# Design review: nanobody variants against peptide-methionine (R)-S-oxide reductase

Target, peptide-methionine (R)-S-oxide reductase: MNTKKLTPEQHHILEEKGTEPPFSGTLLHNTKKGTYRCAACGNEIFSSDTKFDSDCGWPSFSDAKKGSIKLSEDNSLGIKRIEVTCTHCGGHLGHLFDDGPKPTGKRYCINSLAMEFKEKK

Starting nanobody (VHH): EVQLVESGGGVVQPGRSLRLSCAASGFPISLYELHWVRQAPGKGLEWIGNIMIGGITWYNPSLKSLVTISRDDSTNTLYLQMNSLRAEDTAIYYCARFIDNYRRYEYWGKGTLVTVSS

A model of the two together, with the target as the first chain:
Amino acid sequence: MNTKKLTPEQHHILEEKGTEPPFSGTLLHNTKKGTYRCAACGNEIFSSDTKFDSDCGWPSFSDAKKGSIKLSEDNSLGIKRIEVTCTHCGGHLGHLFDDGPKPTGKRYCINSLAMEFKEKK
Amino acid sequence: EVQLVESGGGVVQPGRSLRLSCAASGFPISLYELHWVRQAPGKGLEWIGNIMIGGITWYNPSLKSLVTISRDDSTNTLYLQMNSLRAEDTAIYYCARFIDNYRRYEYWGKGTLVTVSS
């Protein structure tokens, strides 16, 4: 799988597990139909059909494509969170929470800089 | 109960400075992460910055040279200092309490309007 050259900001997110500022992401307000892919490797992770508005300041998705992500427990500073990483390259994408909409109940809270959007016509 | 009340907005001329206040009640501000967020007319929310438990501040890079966030624990008040105001700084300014373990805002103030008009 070919990886694209990352910007310093993308590298900080994907490689160094950073978090972009809230409300800063170019994909936060994206309502176009298409797919969201890992910015590092192009792995297809989210469909626009699963994107929803959560008012958390980061792109939110109710479900991910099967096999596209790995979930890991993150207990840093006594706070239990579930990290979401890309299965193909291991890049940090964001976190999973259990306060999402039915039927999944899931909220994938994902850095816009960790993704590239491909519009479907 | 938990409340956040912004004040200090109004009409100001370009180039001037303005300090906004966010009076908090129902919780001690020193124990929570607090944010300033604004919304210009017809636009989405824009993050200004935050102050962490322990006092470290982070800012939107596009605004970093123009704003300063501080707090006074004895008065339970959060502040936003804005300098060299421009017309594009016209917005409703909100303070909000952030809950890190769910990465979301649990309480918002009602906002205070700042209008920068020449």

The target is an enzyme that repairs oxidized methionine in proteins. The site comprised its strand residues Arg81, His95, Phe97, Arg107 and Cys109, together with loops bearing Thr19, Pro21, Pro22, Phe23, Asp55, Cys56, Trp58, Ser76, Leu77, Ile79, Asp98 and Asp99. Numbering is sequential along each chain and follows no antibody scheme.

All structures and binding effects here were computed, not measured, and may be mistaken. The starting nanobody, which served as the first running best, could not be placed on the target with confidence.

## 1. D100L and Y105E

With D100L and Y105E swapped into CDR3, the nanobody ended up a weaker predicted binder than the start. One mutation removed a negative charge, and the other put one in place of an aromatic ring. Neither design had a reliable pose, so contacts could not explain the decline.

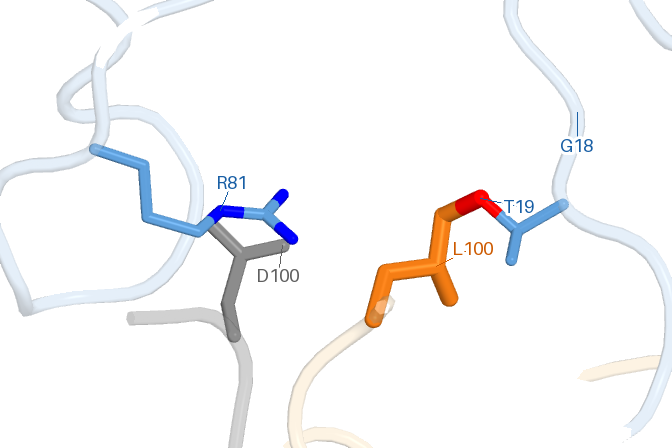
D100L near target Gly18, Thr19 and Arg81, with the old binder laid onto the new pose, the old side chain in gray, the new one in orange and target residues in blue. Only one of the repeated predictions is pictured each time, with dashes for its possible hydrogen bonds; the discussion ignores those that don't recur across predictions.

## 2. F98Y and Y102H

It seemed that F98Y and Y102H, when placed in the running best, were unfavorable to predicted binding. Both CDR3 positions stayed aromatic while becoming more polar. The binding geometry remained uncertain and offered no reason for the loss.

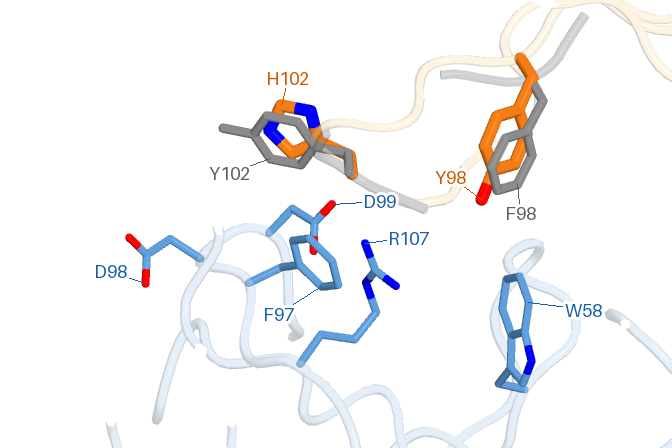
F98Y and Y102H with target Trp58, Phe97, Asp98, Asp99 and Arg107.

## 3. F98I and R103Q

The variant carrying F98I and R103Q was built from the running best, and was modelled as the weaker binder. CDR3 traded a ring for a branched aliphatic side chain and a positive charge for a neutral amide. There were again no dependable contacts to interpret.

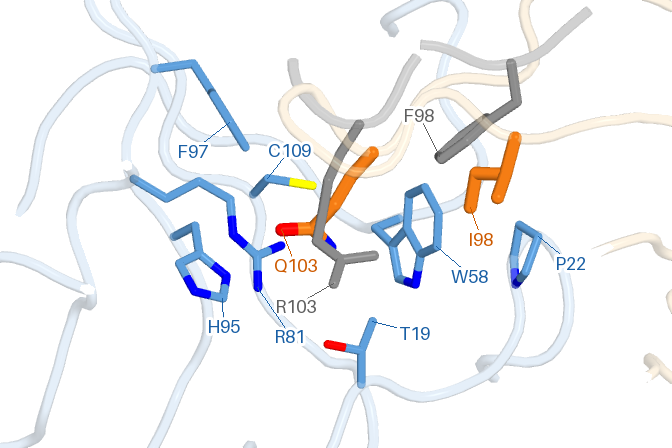
F98I and R103Q with target Trp58, Arg81, His95, Phe97 and Cys109.

## 4. H35V

As far as predicted binding went, H35V was detrimental. It replaced a polar ring in CDR1 with a smaller, hydrophobic side chain. No trustworthy pose showed why this hurt, and the start remained the running best.

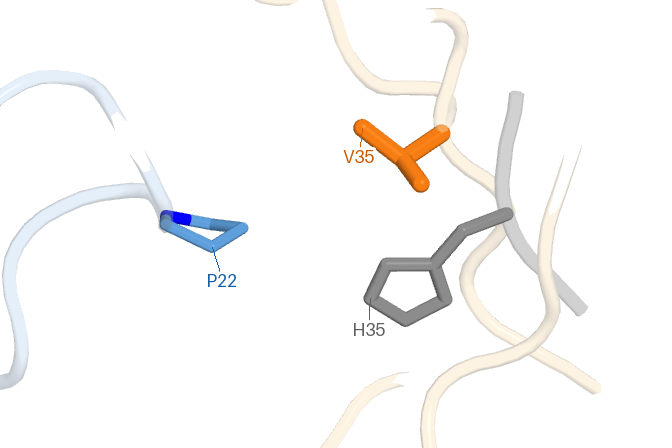
H35V near target Pro22.

## 5. R103M

Swapping in R103M made the nanobody a far stronger predicted binder. It now adopted a well-defined pose, with Met103 of CDR3 nestled against target Trp58, His95, Phe97 and Cys109.

This largely aromatic pocket plausibly suited a flexible, uncharged thioether, whereas arginine would have had to bury a positive charge near target Arg81. R103M was carried forward.

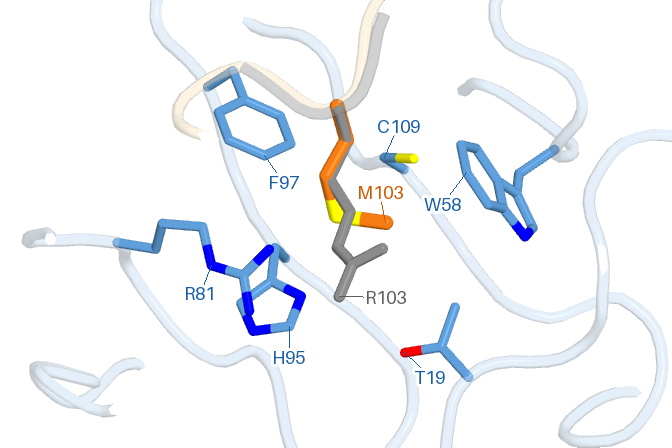
R103M among target Trp58, Arg81, His95, Phe97 and Cys109.

## 6. Y102P and R104W

Placed in the running best, Y102P and R104W appeared highly unfavorable to computed binding, and the pose became uncertain. In CDR3, Tyr102 had rested on target Phe97 and Asp99, hydrogen-bonded to Asp98 and made a backbone hydrogen bond to Arg107. Binder Arg104 had formed a salt bridge with target Asp99, despite lying near the like charge of Arg107.

Proline may have distorted the loop, and tryptophan could not supply the salt bridge. Their shares of the loss were not separated.

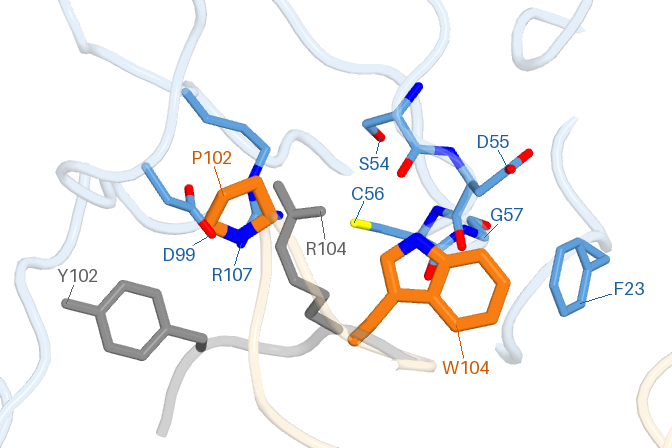
Y102P and R104W, with the variant laid onto the earlier design's pose, near target Phe23, Cys56, Asp99 and Arg107.

## 7. F98W and Y105V

The variant with F98W and Y105V, built from the running best, was by far the weaker predicted binder. Binder Phe98 had lain against target Trp58, and binder Tyr105 against target Phe23 and Cys56. Afterwards the nanobody could no longer be placed reliably. The larger ring at 98 may have crowded the interface, valine may have been too short to cover its patch, or both.

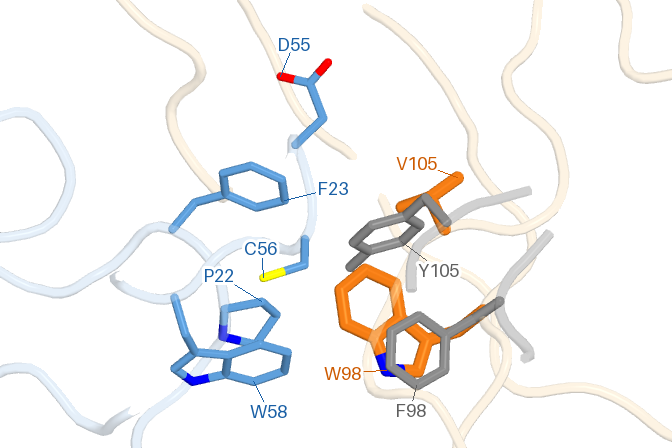
F98W and Y105V with target Pro22, Phe23, Asp55, Cys56 and Trp58.

## 8. N101S and Y102L

For predicted binding, the pair N101S and Y102L was about neutral. Binder Asn101 had packed against target Ile79, while serine only grazed Ile79, Arg81 and Phe97. Binder Leu102 kept the backbone hydrogen bond to target Arg107 but lacked the tyrosine's packing and its bond to Asp98. Binder Asp100 also lost contact with target Ile79.

That these losses cost so little suggested the tyrosine's side-chain contacts were dispensable, at least alongside Ser101. The running best was unchanged.

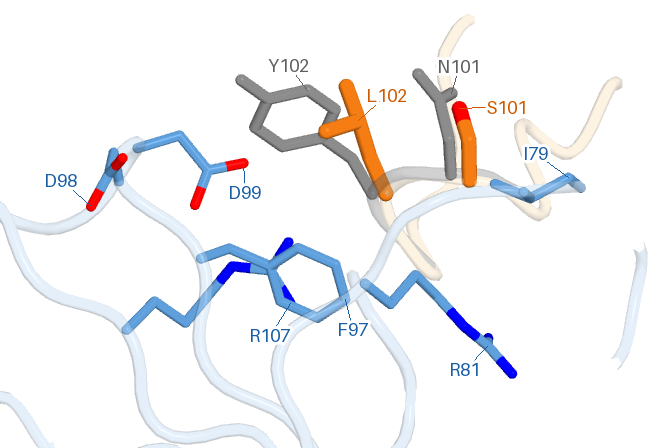
N101S and Y102L with target Ile79, Arg81, Phe97, Asp98, Asp99 and Arg107.

## 9. M52D and W58H

With M52D and W58H swapped into CDR2, the nanobody ended up a stronger predicted binder. Neither position made steady contact with the target before or after, so the contacts did not explain the gain. The mutated Trp58 was the binder's own, distinct from the target's pocket residue of the same number. Both mutations made CDR2 more polar, and they were carried forward together.

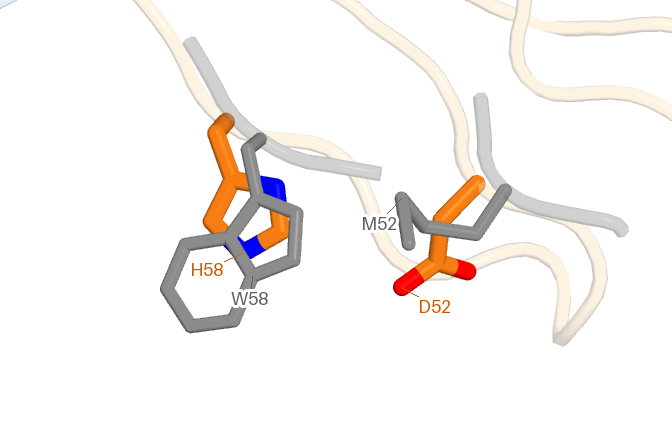
M52D and W58H on the binder, with no target residue close enough to be drawn.

## 10. D100Y and N101E

It seemed that D100Y and N101E, added to the running best, were favorable to modelled binding. Binder Asp100 had only brushed target Leu77 and Arg81. Tyrosine packed against Leu77, Ile79 and Arg81, and hydrogen-bonded to Arg81 through both backbone and side chain. Binder Glu101 rested on target Ile79, as the asparagine had.

The ring plausibly suited this hydrophobic loop, and glutamate may have kept a useful negative charge near target Arg81. Although the new contacts arose at position 100, the gain belonged to the pair, and both joined the running best.

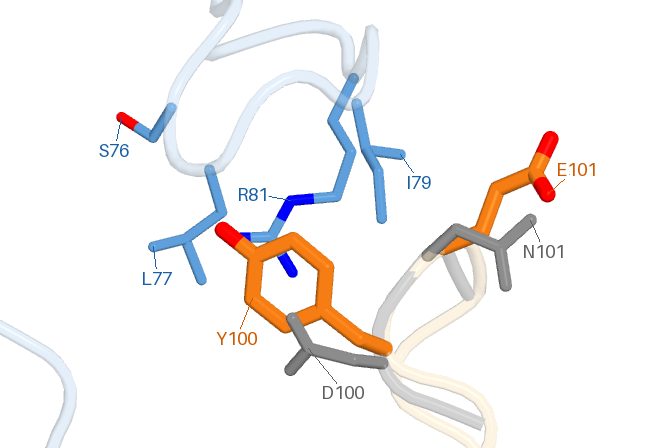
D100Y and N101E with target Ser76, Leu77, Ile79 and Arg81.

## 11. Y105P

The Y105P variant was built from the new running best and was predicted to be much the weaker binder. Proline retained the contact with target Cys56 but lost Phe23.

The surrounding interface also shifted. Binder Trp47 moved from target Pro22 to Phe23, binder His35 met target Pro22, and binder Leu45 gained a backbone hydrogen bond to target His29. Meanwhile, binder Tyr100 came away from target Leu77 and Ile79. Losing the ring, or constraining the backbone, apparently changed how the whole nanobody sat.

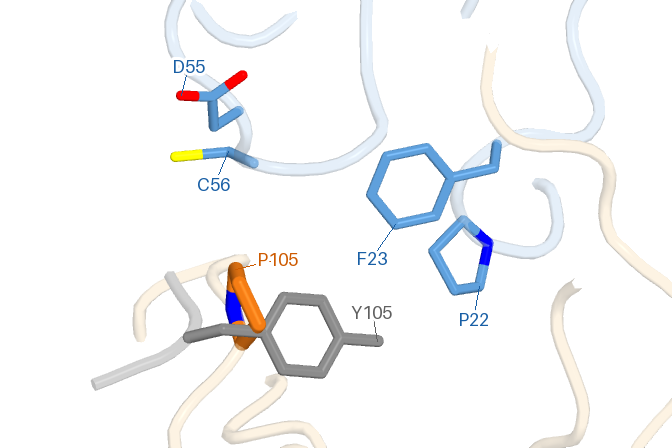
Y105P with target Pro22, Phe23, Asp55 and Cys56.

## 12. Y102D

As far as computed binding went, Y102D was detrimental. The backbone hydrogen bond to target Arg107 survived, while the packing against target Phe97 and Asp99 and the bond to Asp98 disappeared.

Leucine had given up the same contacts in variant 8 without evident cost, albeit in a different background. The likelier problem was therefore a negative charge placed beside the target's Asp98 and Asp99.

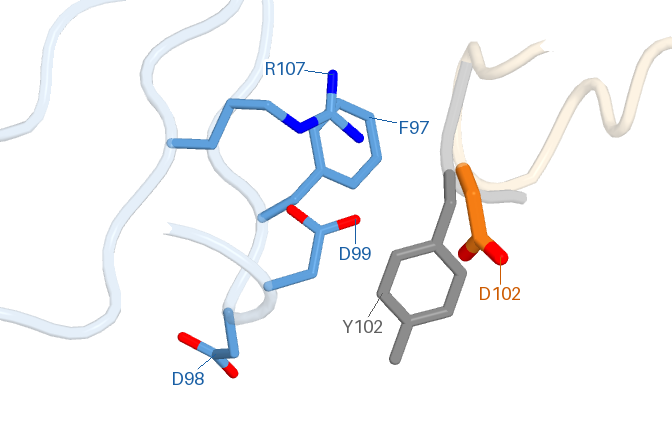
Y102D with target Phe97, Asp98, Asp99 and Arg107.

## 13. M103A and Y105M

Swapping in M103A and Y105M left a far weaker predicted binder. In the running best, Met103 reached target Trp58, Arg81, His95, Phe97 and Cys109, of which alanine kept only Phe97. Binder Met105 stayed on target Phe23 but exchanged Cys56 for Pro22. A mostly empty pocket and the missing flat ring at 105 could each have contributed.

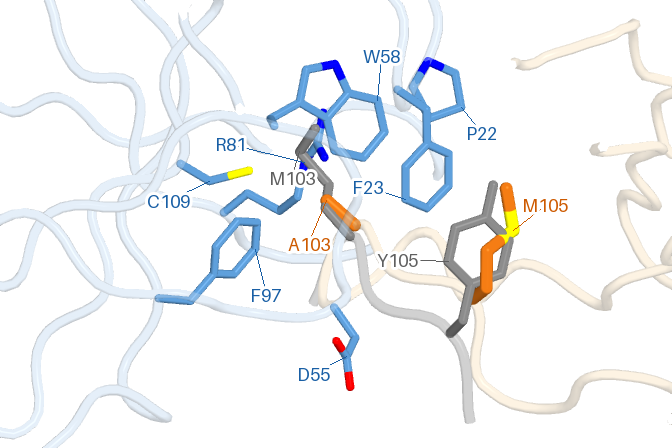
M103A and Y105M with target Pro22, Phe23, Trp58, Arg81, Phe97 and Cys109.

## 14. M103L and R104G

In the running best, M103L and R104G appeared strongly unfavorable to predicted binding. No reliable pose remained in which to trace contacts. Leucine is hydrophobic, but its branched shape may have fitted the pocket less well than methionine. Glycine at binder position 104 removed the side chain that had touched target Cys56 and paired with Asp99, and may also have loosened CDR3.

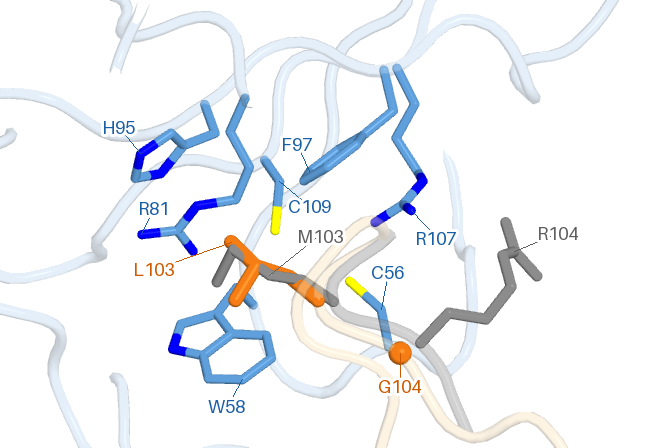
M103L and R104G with target Cys56, Trp58, His95, Phe97, Arg107 and Cys109.

## 15. M103F and R104H

Built from the running best, the variant with M103F and R104H was modelled as the far weaker binder. Binder Phe103 contacted the same pocket residues as methionine, but His104 found no steady partner, leaving target Asp99 without that salt bridge. Binder Tyr100 also lost its packing and hydrogen bonds with target Arg81.

Occupying the pocket was evidently not sufficient. The cost may have come from the missing arginine, from the bulkier ring disturbing target Arg81, or from both.

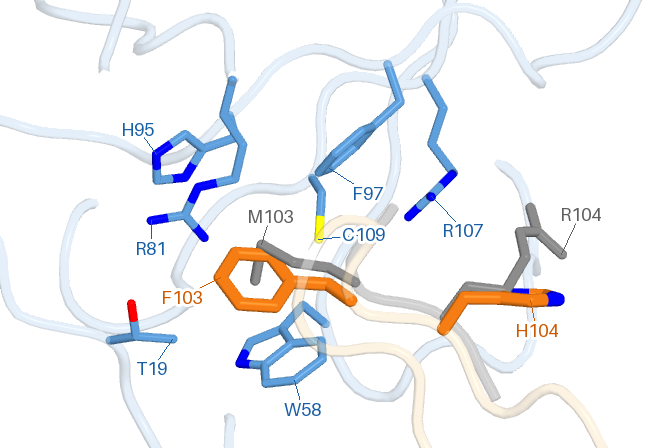
M103F and R104H with target Trp58, Arg81, His95, Phe97, Arg107 and Cys109.

## 16. Y100F and M103G

For predicted binding, Y100F together with M103G was detrimental. Binder Phe100 kept the tyrosine's packing and backbone hydrogen bond, losing only the side-chain bond to target Arg81. Binder Gly103 merely skimmed target Cys56, Trp58, Phe97, Arg107 and Cys109.

The vacated pocket was the larger structural change, though its effect was not isolated. The decline was milder than in variants 13 to 15, which hinted that their mutations at 104 and 105 had added to the damage.

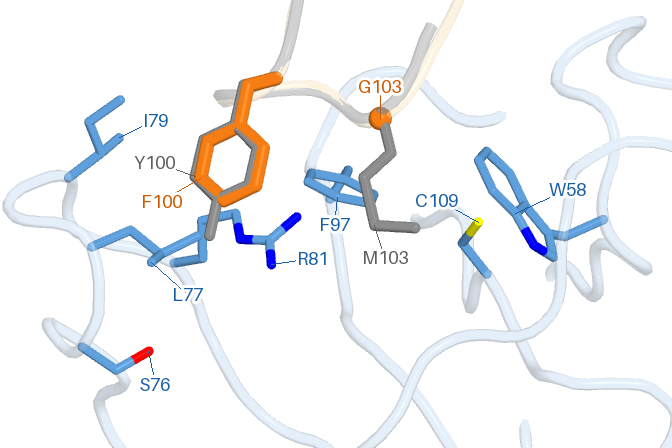
Y100F and M103G with target Trp58, Leu77, Ile79, Arg81, Phe97 and Cys109.

## 17. Y100R

With Y100R swapped in, the nanobody was expected to bind about as well as the running best. Arginine still lay against target Leu77 and Ile79, presumably through its aliphatic stem, but lost all of the tyrosine's contacts with Arg81. Binder Met103 also slipped away from target Arg81 and His95.

Covering the hydrophobic loop thus seemed to matter more than bonding to target Arg81. The mutation was not carried forward.

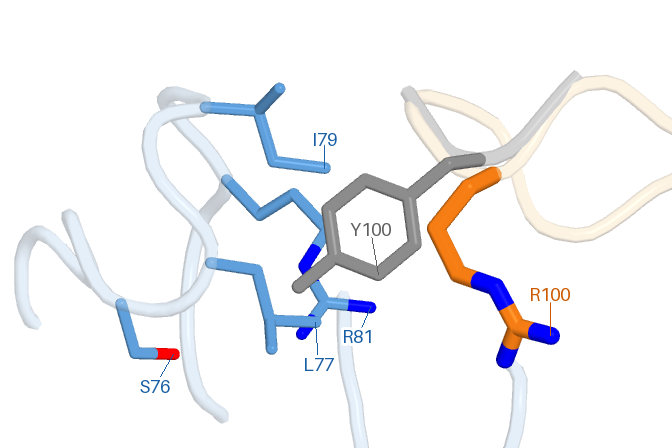
Y100R with target Ser76, Leu77, Ile79 and Arg81.

## 18. Y100F and Y105A

It seemed that Y100F and Y105A, when placed in the running best, were very unfavorable to modelled binding. The nanobody no longer had a well-defined pose. Phenylalanine at 100 lacked the hydroxyl for bonding to target Arg81, but had preserved the other contacts in variant 16. Suspicion therefore fell mainly on alanine at 105, which removed the ring covering target Phe23 and Cys56, although that mutation was never tested alone.

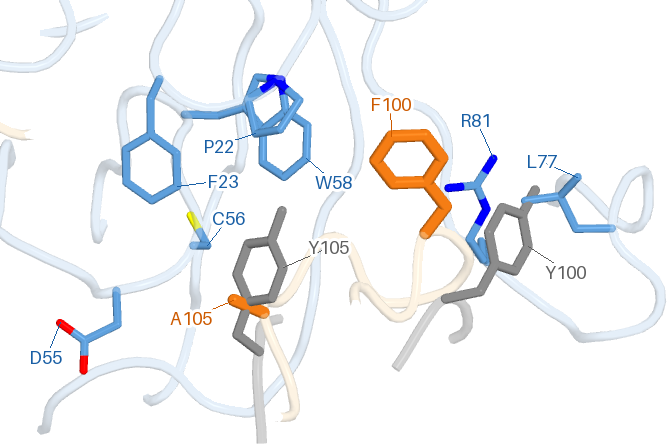
Y100F and Y105A with target Pro22, Phe23, Cys56, Leu77 and Arg81.

## The best design and what the target wants

The best design was variant 10, which carried M52D, W58H, D100Y, N101E and R103M. It was predicted to bind far better than the start, through a confidently modelled interface.

Final sequence: EVQLVESGGGVVQPGRSLRLSCAASGFPISLYELHWVRQAPGKGLEWIGNIDIGGITHYNPSLKSLVTISRDDSTNTLYLQMNSLRAEDTAIYYCARFIYEYMRYEYWGKGTLVTVSS

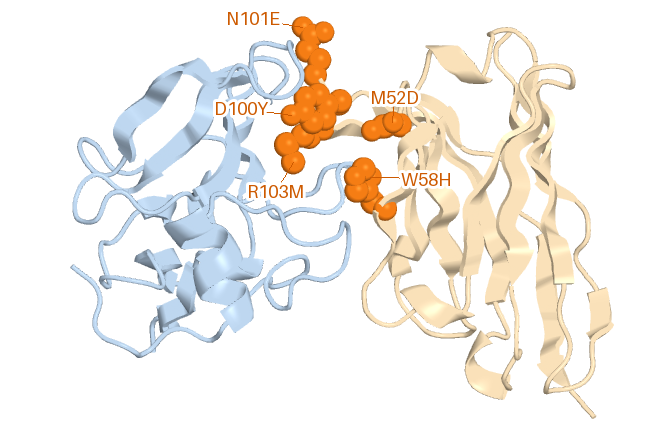
The whole final complex, with the target in pale blue, the binder in pale orange and the side chains that differ from the start as orange spheres.

The predictions favored an interface carried by CDR3 and centered on methionine at binder position 103, in the pocket formed by target Trp58, His95, Phe97 and Cys109. They also favored Arg104, paired with target Asp99, and Tyr105, covering target Phe23 and Cys56. Every variant that replaced one of these residues fared worse, although most carried a second mutation. In support, binder Phe98 met target Trp58, framework residues Val37, Leu45 and Trp108 gathered around target Phe23, and framework Trp47 lay on target Pro21 and Pro22.

Other binder positions allowed more freedom. Position 100 accepted tyrosine or arginine, both long enough to cover target Leu77 and Ile79, with Glu101 alongside. Position 102 accepted tyrosine or, together with Ser101, leucine, each keeping the backbone bond to target Arg107. The polar CDR2 pair Asp52 and His58 was favored for reasons the contacts did not reveal.

The predictions argued against arginine or a very small side chain at 103, a negative charge at 102 and proline at 105. With less certainty, because the mutations came in pairs, they also argued against proline at 102, replacing Phe98, or giving up the arginine at 104 or the ring at 105.